Our target was a Mur ligase C-terminal domain-containing protein from a Deltaproteobacteria bacterium. The site covered the end of a helix, the loop after it and the start of a strand, and the binder was a nanobody.

The target sequence: MHWACSSWRPRSESGGRKGRRQSRSSVGEPHGVVVIDDFAHHPTAVAGTLAALRLRYPERRLRAVFEPRSNTSRRRVFQEDFCRALASADDVVLAEPFTKASDPIPAEERLDPEQIVAELVRRGVPARLMPGAPAIRDYLVESARSGDVIAVMSNGAFGGLPALVAEALGARPPDG

The starting nanobody: EVQLVESGGGLVQAGGSLRLSCVASGITSSLYSMAWYRQPPGNERDWVATIEGSKTDYADSVKGRFTVSRDNAKNTLYLQMNSLEPEDTATYYCWDIDRNIWGQGTLVTVSS

Computed backbone of the complex, before any changes:
């Protein structure tokens, strides 16, 4: 039995299932970038995913991309735990949390993504907050280096981000 | 390639002021997210200040005494240090956060 980065899964499976995950890779040799699609949405799962990827790719730059979409990942009570988990990456991209005017989570109980980014920066971890998948794709493609490992973590499709990044990187000339 | 070069360090008496500069070369776009760190002798690097766009943030130990600023026309990051104390003695580094590029550092020594 194993778990790993998962590709897309139905919402019911993400709701409480610890099961098989699917990784996605856009590896080109030797200038490839590994893109991992992972269903991590709790700080423990984020930490576990990043630790596993660090063991598998010990010499590569590990880039964590996280979408706070679930009720757990949008709550302030988990904020410090998310900071700690994300701090194990070499580079962090945080998506603005999904919210609406009628969001049942009170404003004072919501995760503050700007504070997470500020704390990561204070710890010496490169980090930034971005509005959503299109901006994040453009950023990741512009800043990618050969050999990067990009862990895209969400309990949803993240706007198709893993596929969008893999496709855009495949069209780009290698490092140059 | 992108490179950052700090300057402006030196010896100064307590209560004095210094202005550090960090000049970026090889940049095709503006500086945006930048930080200053410092490493006191024999210690780990400590965060000093961050500037992201127009927003600034400071370590408690330097608030009110240090000011970070940026001149994008010159691709230069500044750190104005006033009311210096011996505890401010350190090698100061600039950091381009998005590019994850560090400068070589400039030594600041504050004598009592």
């Amino acid at each position: 039995m194993h778990w790993a980065c998962s590709s897309w899964r139905p919402r019911s499976e993400s709701g409480g299932r610890k099961g098989r995950r699917q990784s996605r890779s856009s590896v080109g040799e030797p200038h490839g970038v590994v893109v991992i699609d992972d269903f991590a949405h709790h700080p423990t799962a984020v930490a576990g995913t990043l630790a596993a990827l660090r063991l598998r790719y010990p010499e590569r730059r590990l880039r964590a991309v996280f979408e706070p979409r679930s009720n757990t990942s949008r709550r302030r009570v988990f904020q410090e735990d998310f900071c700690r988990a994300l701090a194990s990456a070499d580079d962090v991209v945080l998506a603005e949390p999904f919210t609406k005017a009628s969001d049942p989570i009170p404003a004072e109980e919501r995760l503050d993504p700007e504070q997470i980014v500020a704390e990561l920066v204070r710890r010496g971890v490169p980090a930034r907050l971005m509005p959503g998948a299109p901006a994040i794709r453009d950023y990741l493609v512009e800043s990618a280096r050969s050999g990067d490992v990009i862990a895209v973590m969400s309990n949803g499709a993240f706007g198709g981000l893993p596929a969008l990044v893999a496709e855009a990187l495949g069209a780009r000339p290698p490092d140059g | 390639e992108v490179q950052l070069v700090e300057s402006g360090g030196g010896l100064v008496q307590a209560g004095g002021s210094l202005r550090l500069s960090c000049v970026a070369s090889g940049i095709t776009s503006s500086l945006y997210s930048m930080a200053w760190y410092r490493q006191p002798p024999g210690n780990e690097r400590d965060w000093v200040a961050t500037i992201e766009g127009s927003k600034t943030d400071y370590a408690d130990s330097v608030k009110g005494r240090f000011t970070v600023s940026r001149d994008n026309a010159k691709n230069t990051l500044y750190l104005q240090m006033n009311s210096l104390e011996p505890e401010d003695t350190a090698t100061y580094y600039c950091w381009d956060i998005d590019r994850n590029i560090w400068g070589q550092g400039t030594l600041v020594t504050v004598s009592s």

Numbering runs sequentially along each chain, without an antibody scheme. Every structure and binding effect here was a computer prediction, never a measurement.

Let's look at how the two first met. From the nanobody's framework, Y37 hydrogen-bonded to the backbone of target V121, R122 and G124, while W47 rested against R122. In CDR2, T50 touched V121, and K55 and D57 formed salt bridges with target E114 and R122, respectively. In CDR3, W95, I97 and N100 lay along the stretch from V121 to P126, D98 paired with target R128, and R99 made a backbone hydrogen bond to target R145.

Each step mutated the template, meaning the best design so far. Mutations always refer to the nanobody.

## Step 1: K55R+W95Q

K55R+W95Q was predicted to diminish binding greatly, so the starting design remained the template. Arginine kept the charge facing target E114, but glutamine removed the broad ring covering V121, G124, V125 and P126. No reliable complex emerged, and either mutation could have been responsible.

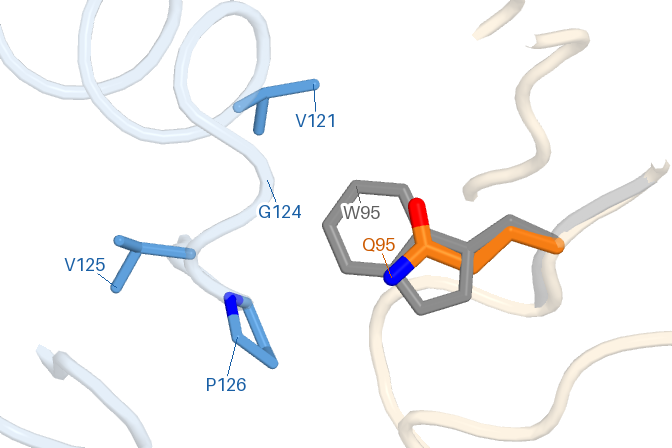
W95Q overlaid on the earlier pose near target V121, G124, V125 and P126, with the old side chain gray, the new one orange and target residues blue. In every panel, a dashed line is a polar contact in that particular model; the text follows the consensus of the predictions, so the two can differ.

## Step 2: E52Q+D98F

The calculation strongly disfavored E52Q+D98F. E52, in CDR2, had no stable contact with the target, whereas D98 had a salt bridge to R128. Both negative charges disappeared, and the nanobody could no longer be placed with confidence.

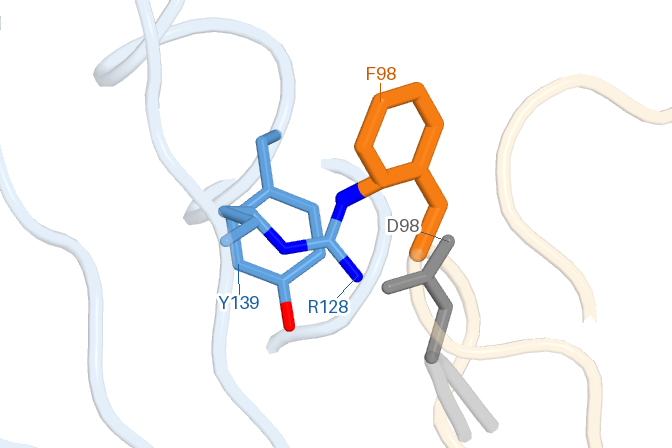
D98F beside target R128 and Y139.

## Step 3: T50I+D98S

T50I+D98S was far inferior by the score. Isoleucine added nonpolar bulk by target V121, while serine was too short and uncharged to reproduce the pairing with R128. With the pose uncertain, neither effect could be traced.

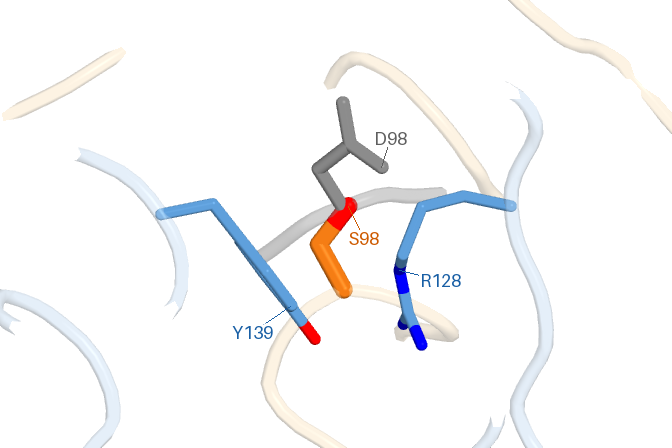
D98S with target R128 and Y139.

## Step 4: T50Y+D98N

With T50Y+D98N, predicted binding was reduced. This time we had contacts to read: Y50 still leaned on target V121, and N98 hydrogen-bonded to R128. Trading a salt bridge for a neutral hydrogen bond may have cost something, as may the larger residue at 50.

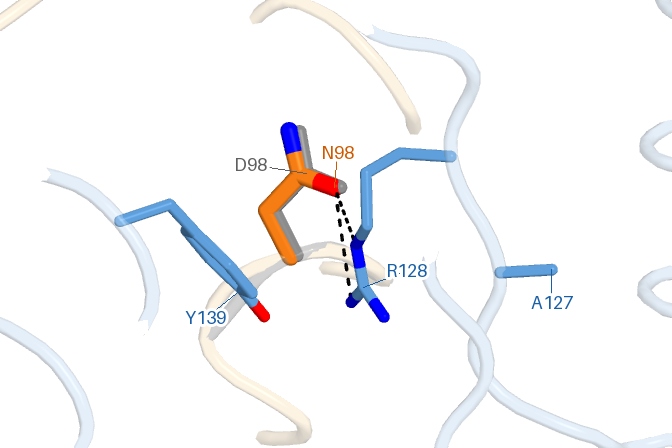
D98N near target A127, R128 and Y139, with the old binder overlaid on the new pose.

## Step 5: K55L+I97S

K55L+I97S made a much poorer predicted binder, with no dependable pose. Leucine could not pair with target E114, and serine offered little of the nonpolar surface that I97 had set against V121 and P126.

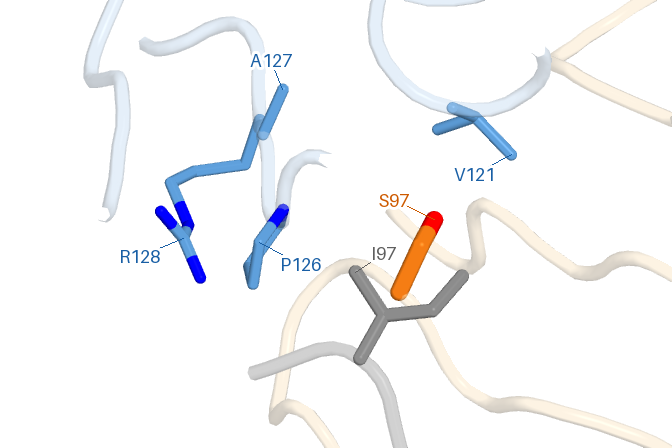
I97S among target V121, P126, A127 and R128.

## Step 6: K55N+D57F

Predicted binding fell sharply with K55N+D57F. The pair removed both CDR2 salt bridges, to target E114 and R122. Those charges may have helped orient the nanobody on the helix, since its placement became uncertain.

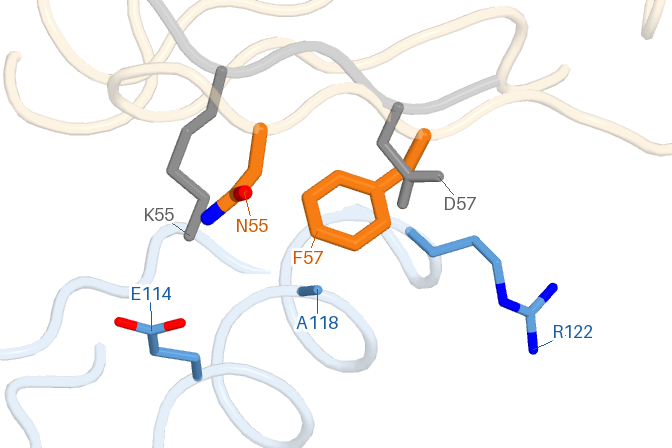
K55N+D57F facing target E114, A118 and R122.

## Step 7: D98F+R99K

D98F+R99K was inferior by the score. F98 lay against target R128 in place of the salt bridge, while K99 only grazed R145, where R99 had hydrogen-bonded. So a ring could fit at 98, though this pair lost two polar interactions.

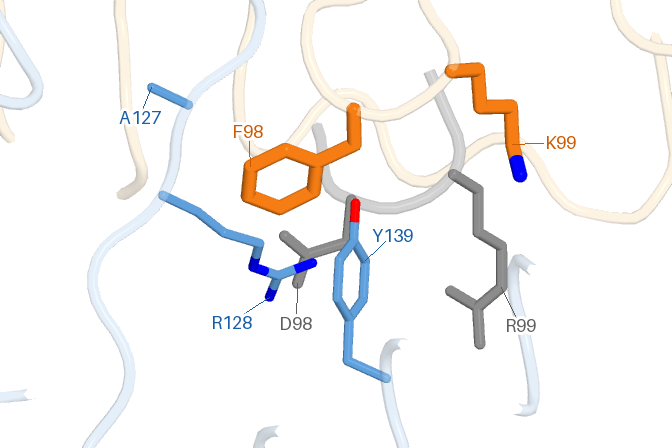
D98F+R99K near target A127, R128 and Y139.

## Step 8: T50R+N100K

T50R+N100K was heavily disfavored by the calculation, and no trustworthy pose was found. Two compact neutral residues, touching target V121 and P126, became long positive ones. These probably suited such nonpolar partners poorly, particularly with target arginines nearby.

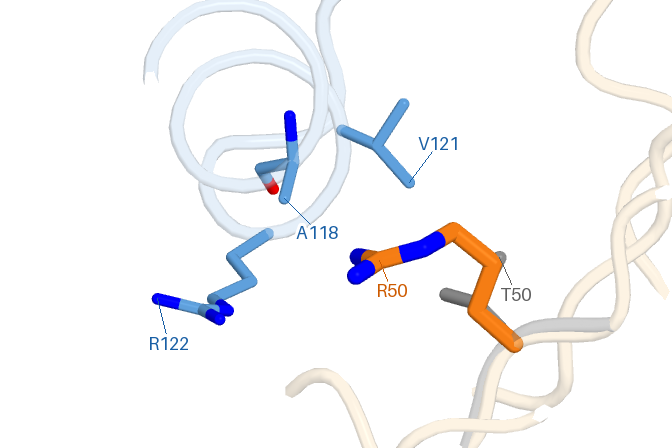
T50R overlaid on the earlier pose by target A118, V121 and R122.

## Step 9: D98S+N100G

D98S+N100G was predicted to diminish binding substantially. Serine gave up the salt bridge to target R128, and glycine left no side chain against P126. Glycine may also have loosened CDR3, but the model was too uncertain to tell.

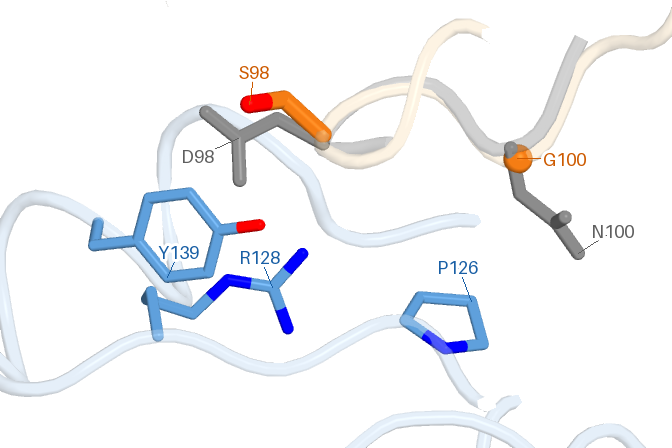
D98S+N100G overlaid on the earlier pose near target P126, R128 and Y139.

## Step 10: K55R+D57L

For K55R+D57L, predicted binding was greatly reduced. Arginine could in principle still pair with target E114, but leucine had no charge to offer R122. As in step 6, changing both CDR2 charges' side chains left the complex unresolved.

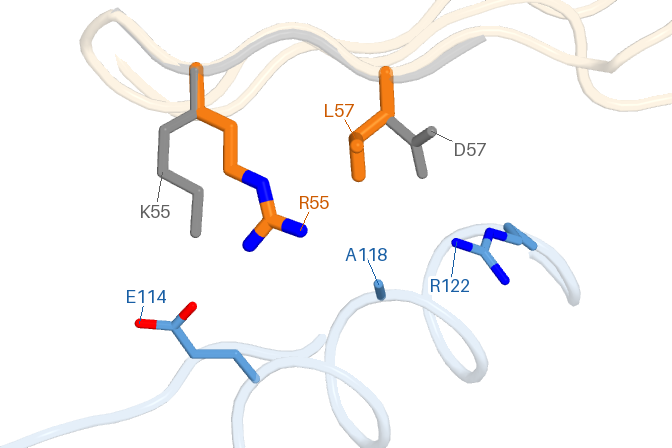
K55R+D57L overlaid on the earlier pose beside target E114, A118 and R122.

## Step 11: R99L+N100R

R99L+N100R ranked far below the template by the score. It moved a positive charge one place along CDR3, from the residue meeting target R145 to the one touching P126. The long arginine may have fitted badly there, though there was no credible pose to check.

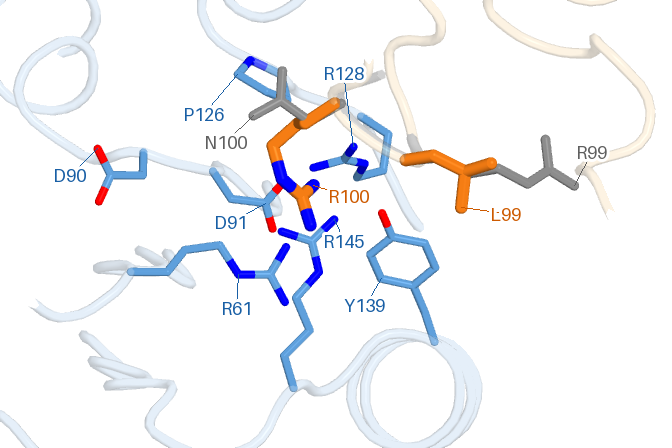
R99L+N100R overlaid on the earlier pose near target P126, R128 and R145.

## Step 12: K55R+N100M

K55R+N100M was also a far poorer predicted binder. On paper it looked mild, keeping a positive charge for target E114 and offering P126 a nonpolar neighbor. Yet the pose became unreliable, and the old contacts did not explain why.

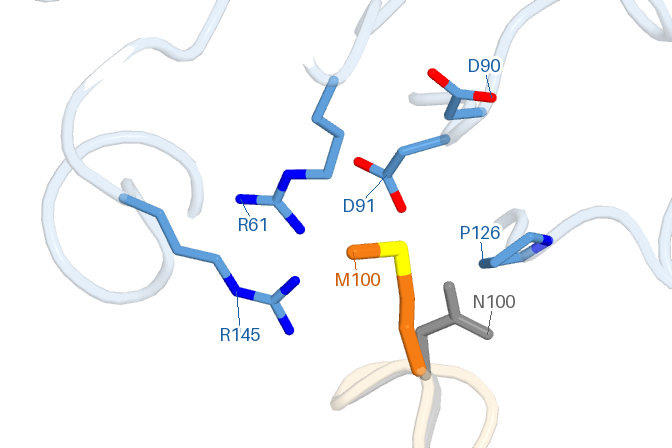
N100M overlaid on the earlier pose near target R61, P126 and R145.

## Step 13: W95S+I97D

The calculation came out strongly against W95S+I97D, finding no convincing arrangement. Both original residues had covered target V121 and P126. A tiny serine and a charged aspartate presumably stripped away much of that hydrophobic contact.

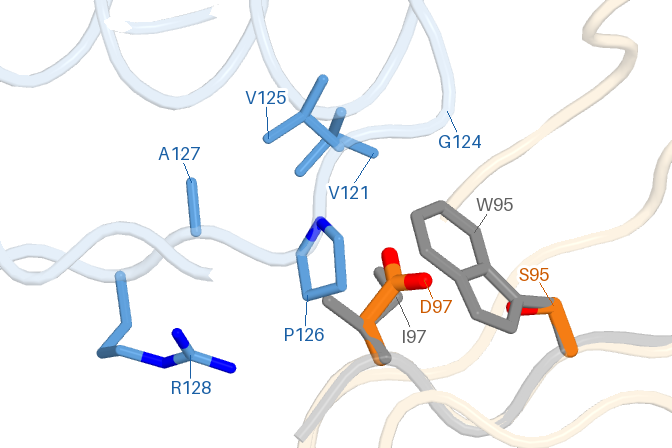
W95S+I97D overlaid on the earlier pose along target V121, G124, V125 and P126.

## Step 14: K55S+N100V

K55S+N100V greatly reduced predicted binding and left the pose in doubt. Serine abandoned the salt bridge to target E114. Valine might have suited P126, but lacked asparagine's polar amide and backbone freedom.

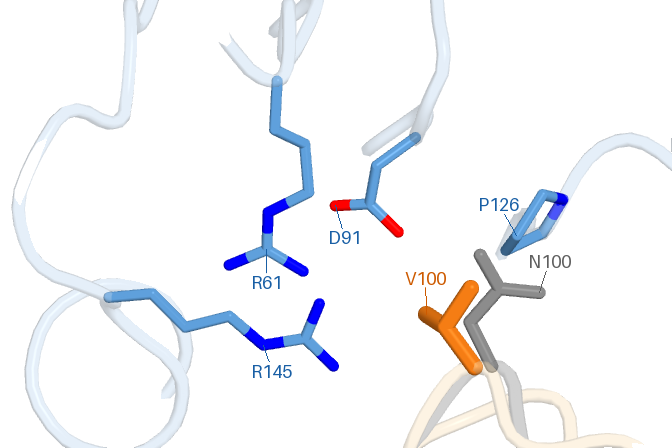
N100V overlaid on the earlier pose near target R61, P126 and R145.

## Step 15: I97V+D98Y

I97V+D98Y improved predicted binding and replaced the starting design as the template. The smaller V97 kept both contacts, with target V121 and P126, while Y98 lay against R128.

Notice that the salt bridge was dispensable here. An aromatic ring can rest along arginine's chain and flat charged head. But phenylalanine also met R128 in step 7, in a disfavored pair, so tyrosine's hydroxyl or the accompanying mutations may have made the difference.

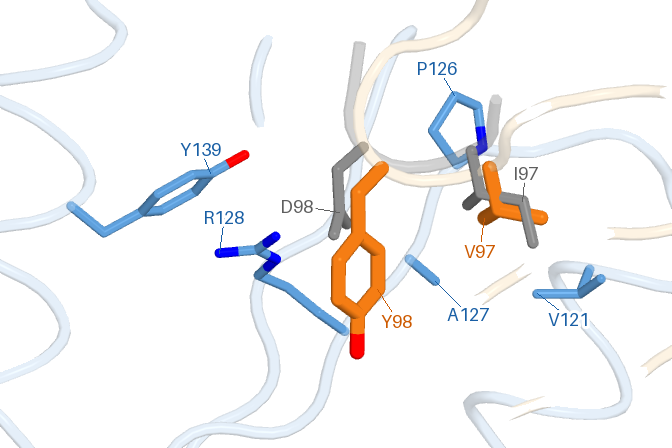
I97V+D98Y against target V121, P126 and R128.

## Step 16: A35L+T50K

A35L+T50K was predicted to diminish binding severely, and the template stayed. A35, in CDR1, had only brushed target V121, which T50 also touched. Enlarging both, and adding a charge, may have crowded that valine; no firm pose remained.

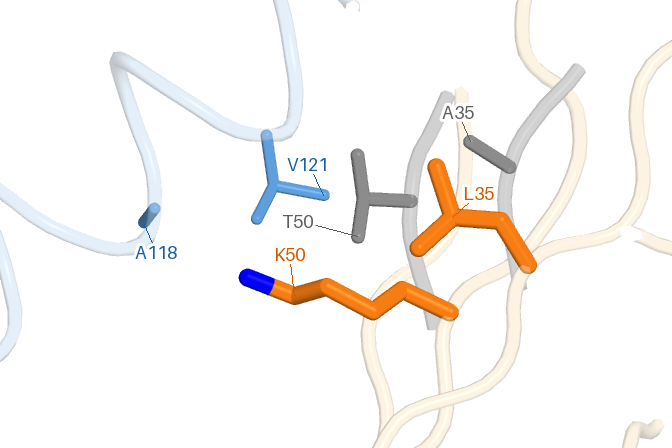
A35L+T50K around target A118 and V121.

## Step 17: S29G+S33L

S29G+S33L was superior by the score and became the template. Neither CDR1 serine had held a consistent target contact. G29 still had none, but L33 reached V121, and Y98 gained a backbone hydrogen bond to target R128. Extra hydrophobic cover from leucine was the likeliest explanation, although glycine might have helped the loop adjust.

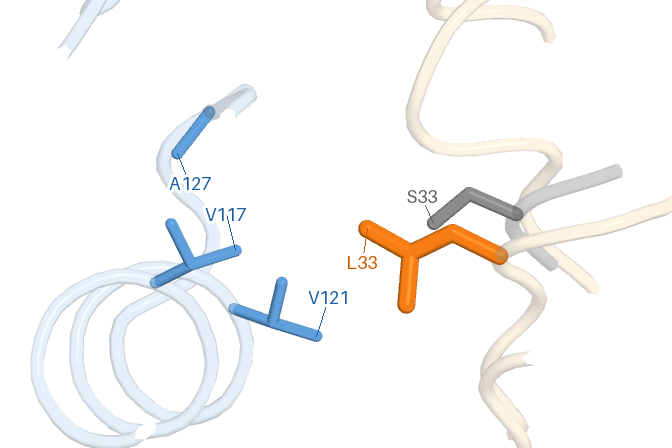
S33L beside target V117, V121 and A127.

## Step 18: Y98F+N100S

Y98F+N100S gave a much poorer predicted binder and was not kept. Y98, which had lain against and hydrogen-bonded to target R128, lost its hydroxyl, while the residue touching P126 shrank. The pose became uncertain. Phenylalanine could still make a backbone hydrogen bond, so we could not simply blame that contact.

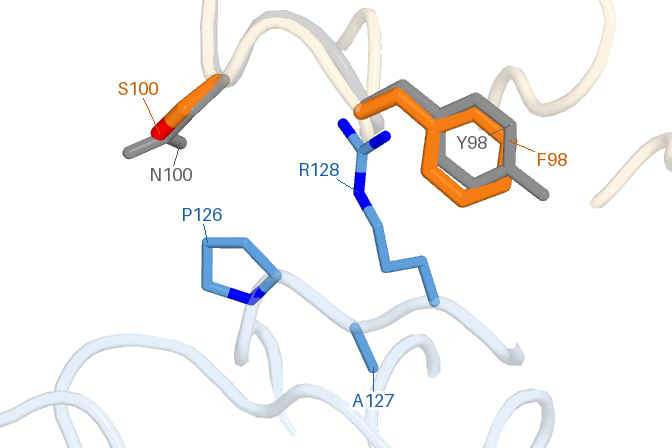
Y98F+N100S overlaid on the earlier pose near target P126, A127 and R128.

## The resulting design

The best design came from step 17 and carried S29G+S33L+I97V+D98Y. It was far superior to the start by the score, with a confidently modelled interface.

Its sequence: EVQLVESGGGLVQAGGSLRLSCVASGITGSLYLMAWYRQPPGNERDWVATIEGSKTDYADSVKGRFTVSRDNAKNTLYLQMNSLEPEDTATYYCWDVYRNIWGQGTLVTVSS

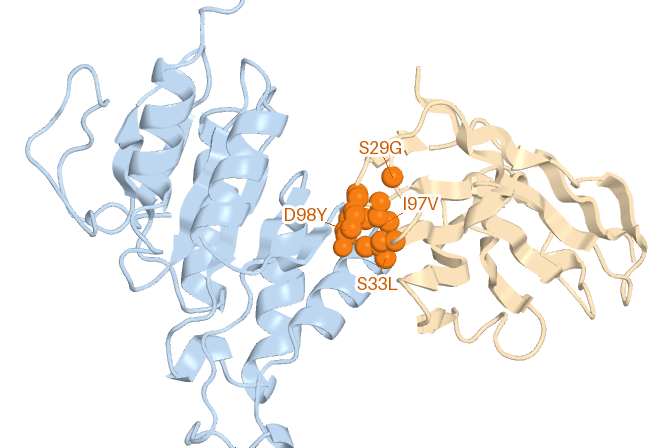
The whole final complex, with the target pale blue, the nanobody pale orange and side chains that differ from the start as orange spheres.

## What this target wants

So what did the predictions favor? At the center, they favored nonpolar cover for target V121 and P126, supplied by the nanobody's W95 and V97, with L33 and a compact T50 also meeting V121. Framework Y37 and W47, never varied, held the end of the helix.

Around that center, they favored K55 opposite target E114, D57 opposite R122, tyrosine at 98 along R128, and asparagine at 100 beside P126. Every pair that changed 50, 55, 57 or 100 was disfavored, even with the conservative K55R.

The calculations argued against small polar or charged residues at 95 and 97, long positive ones at 50 and 100, and removing the CDR2 salt bridges. Because mutations always came in pairs, these preferences remain inferences about individual positions.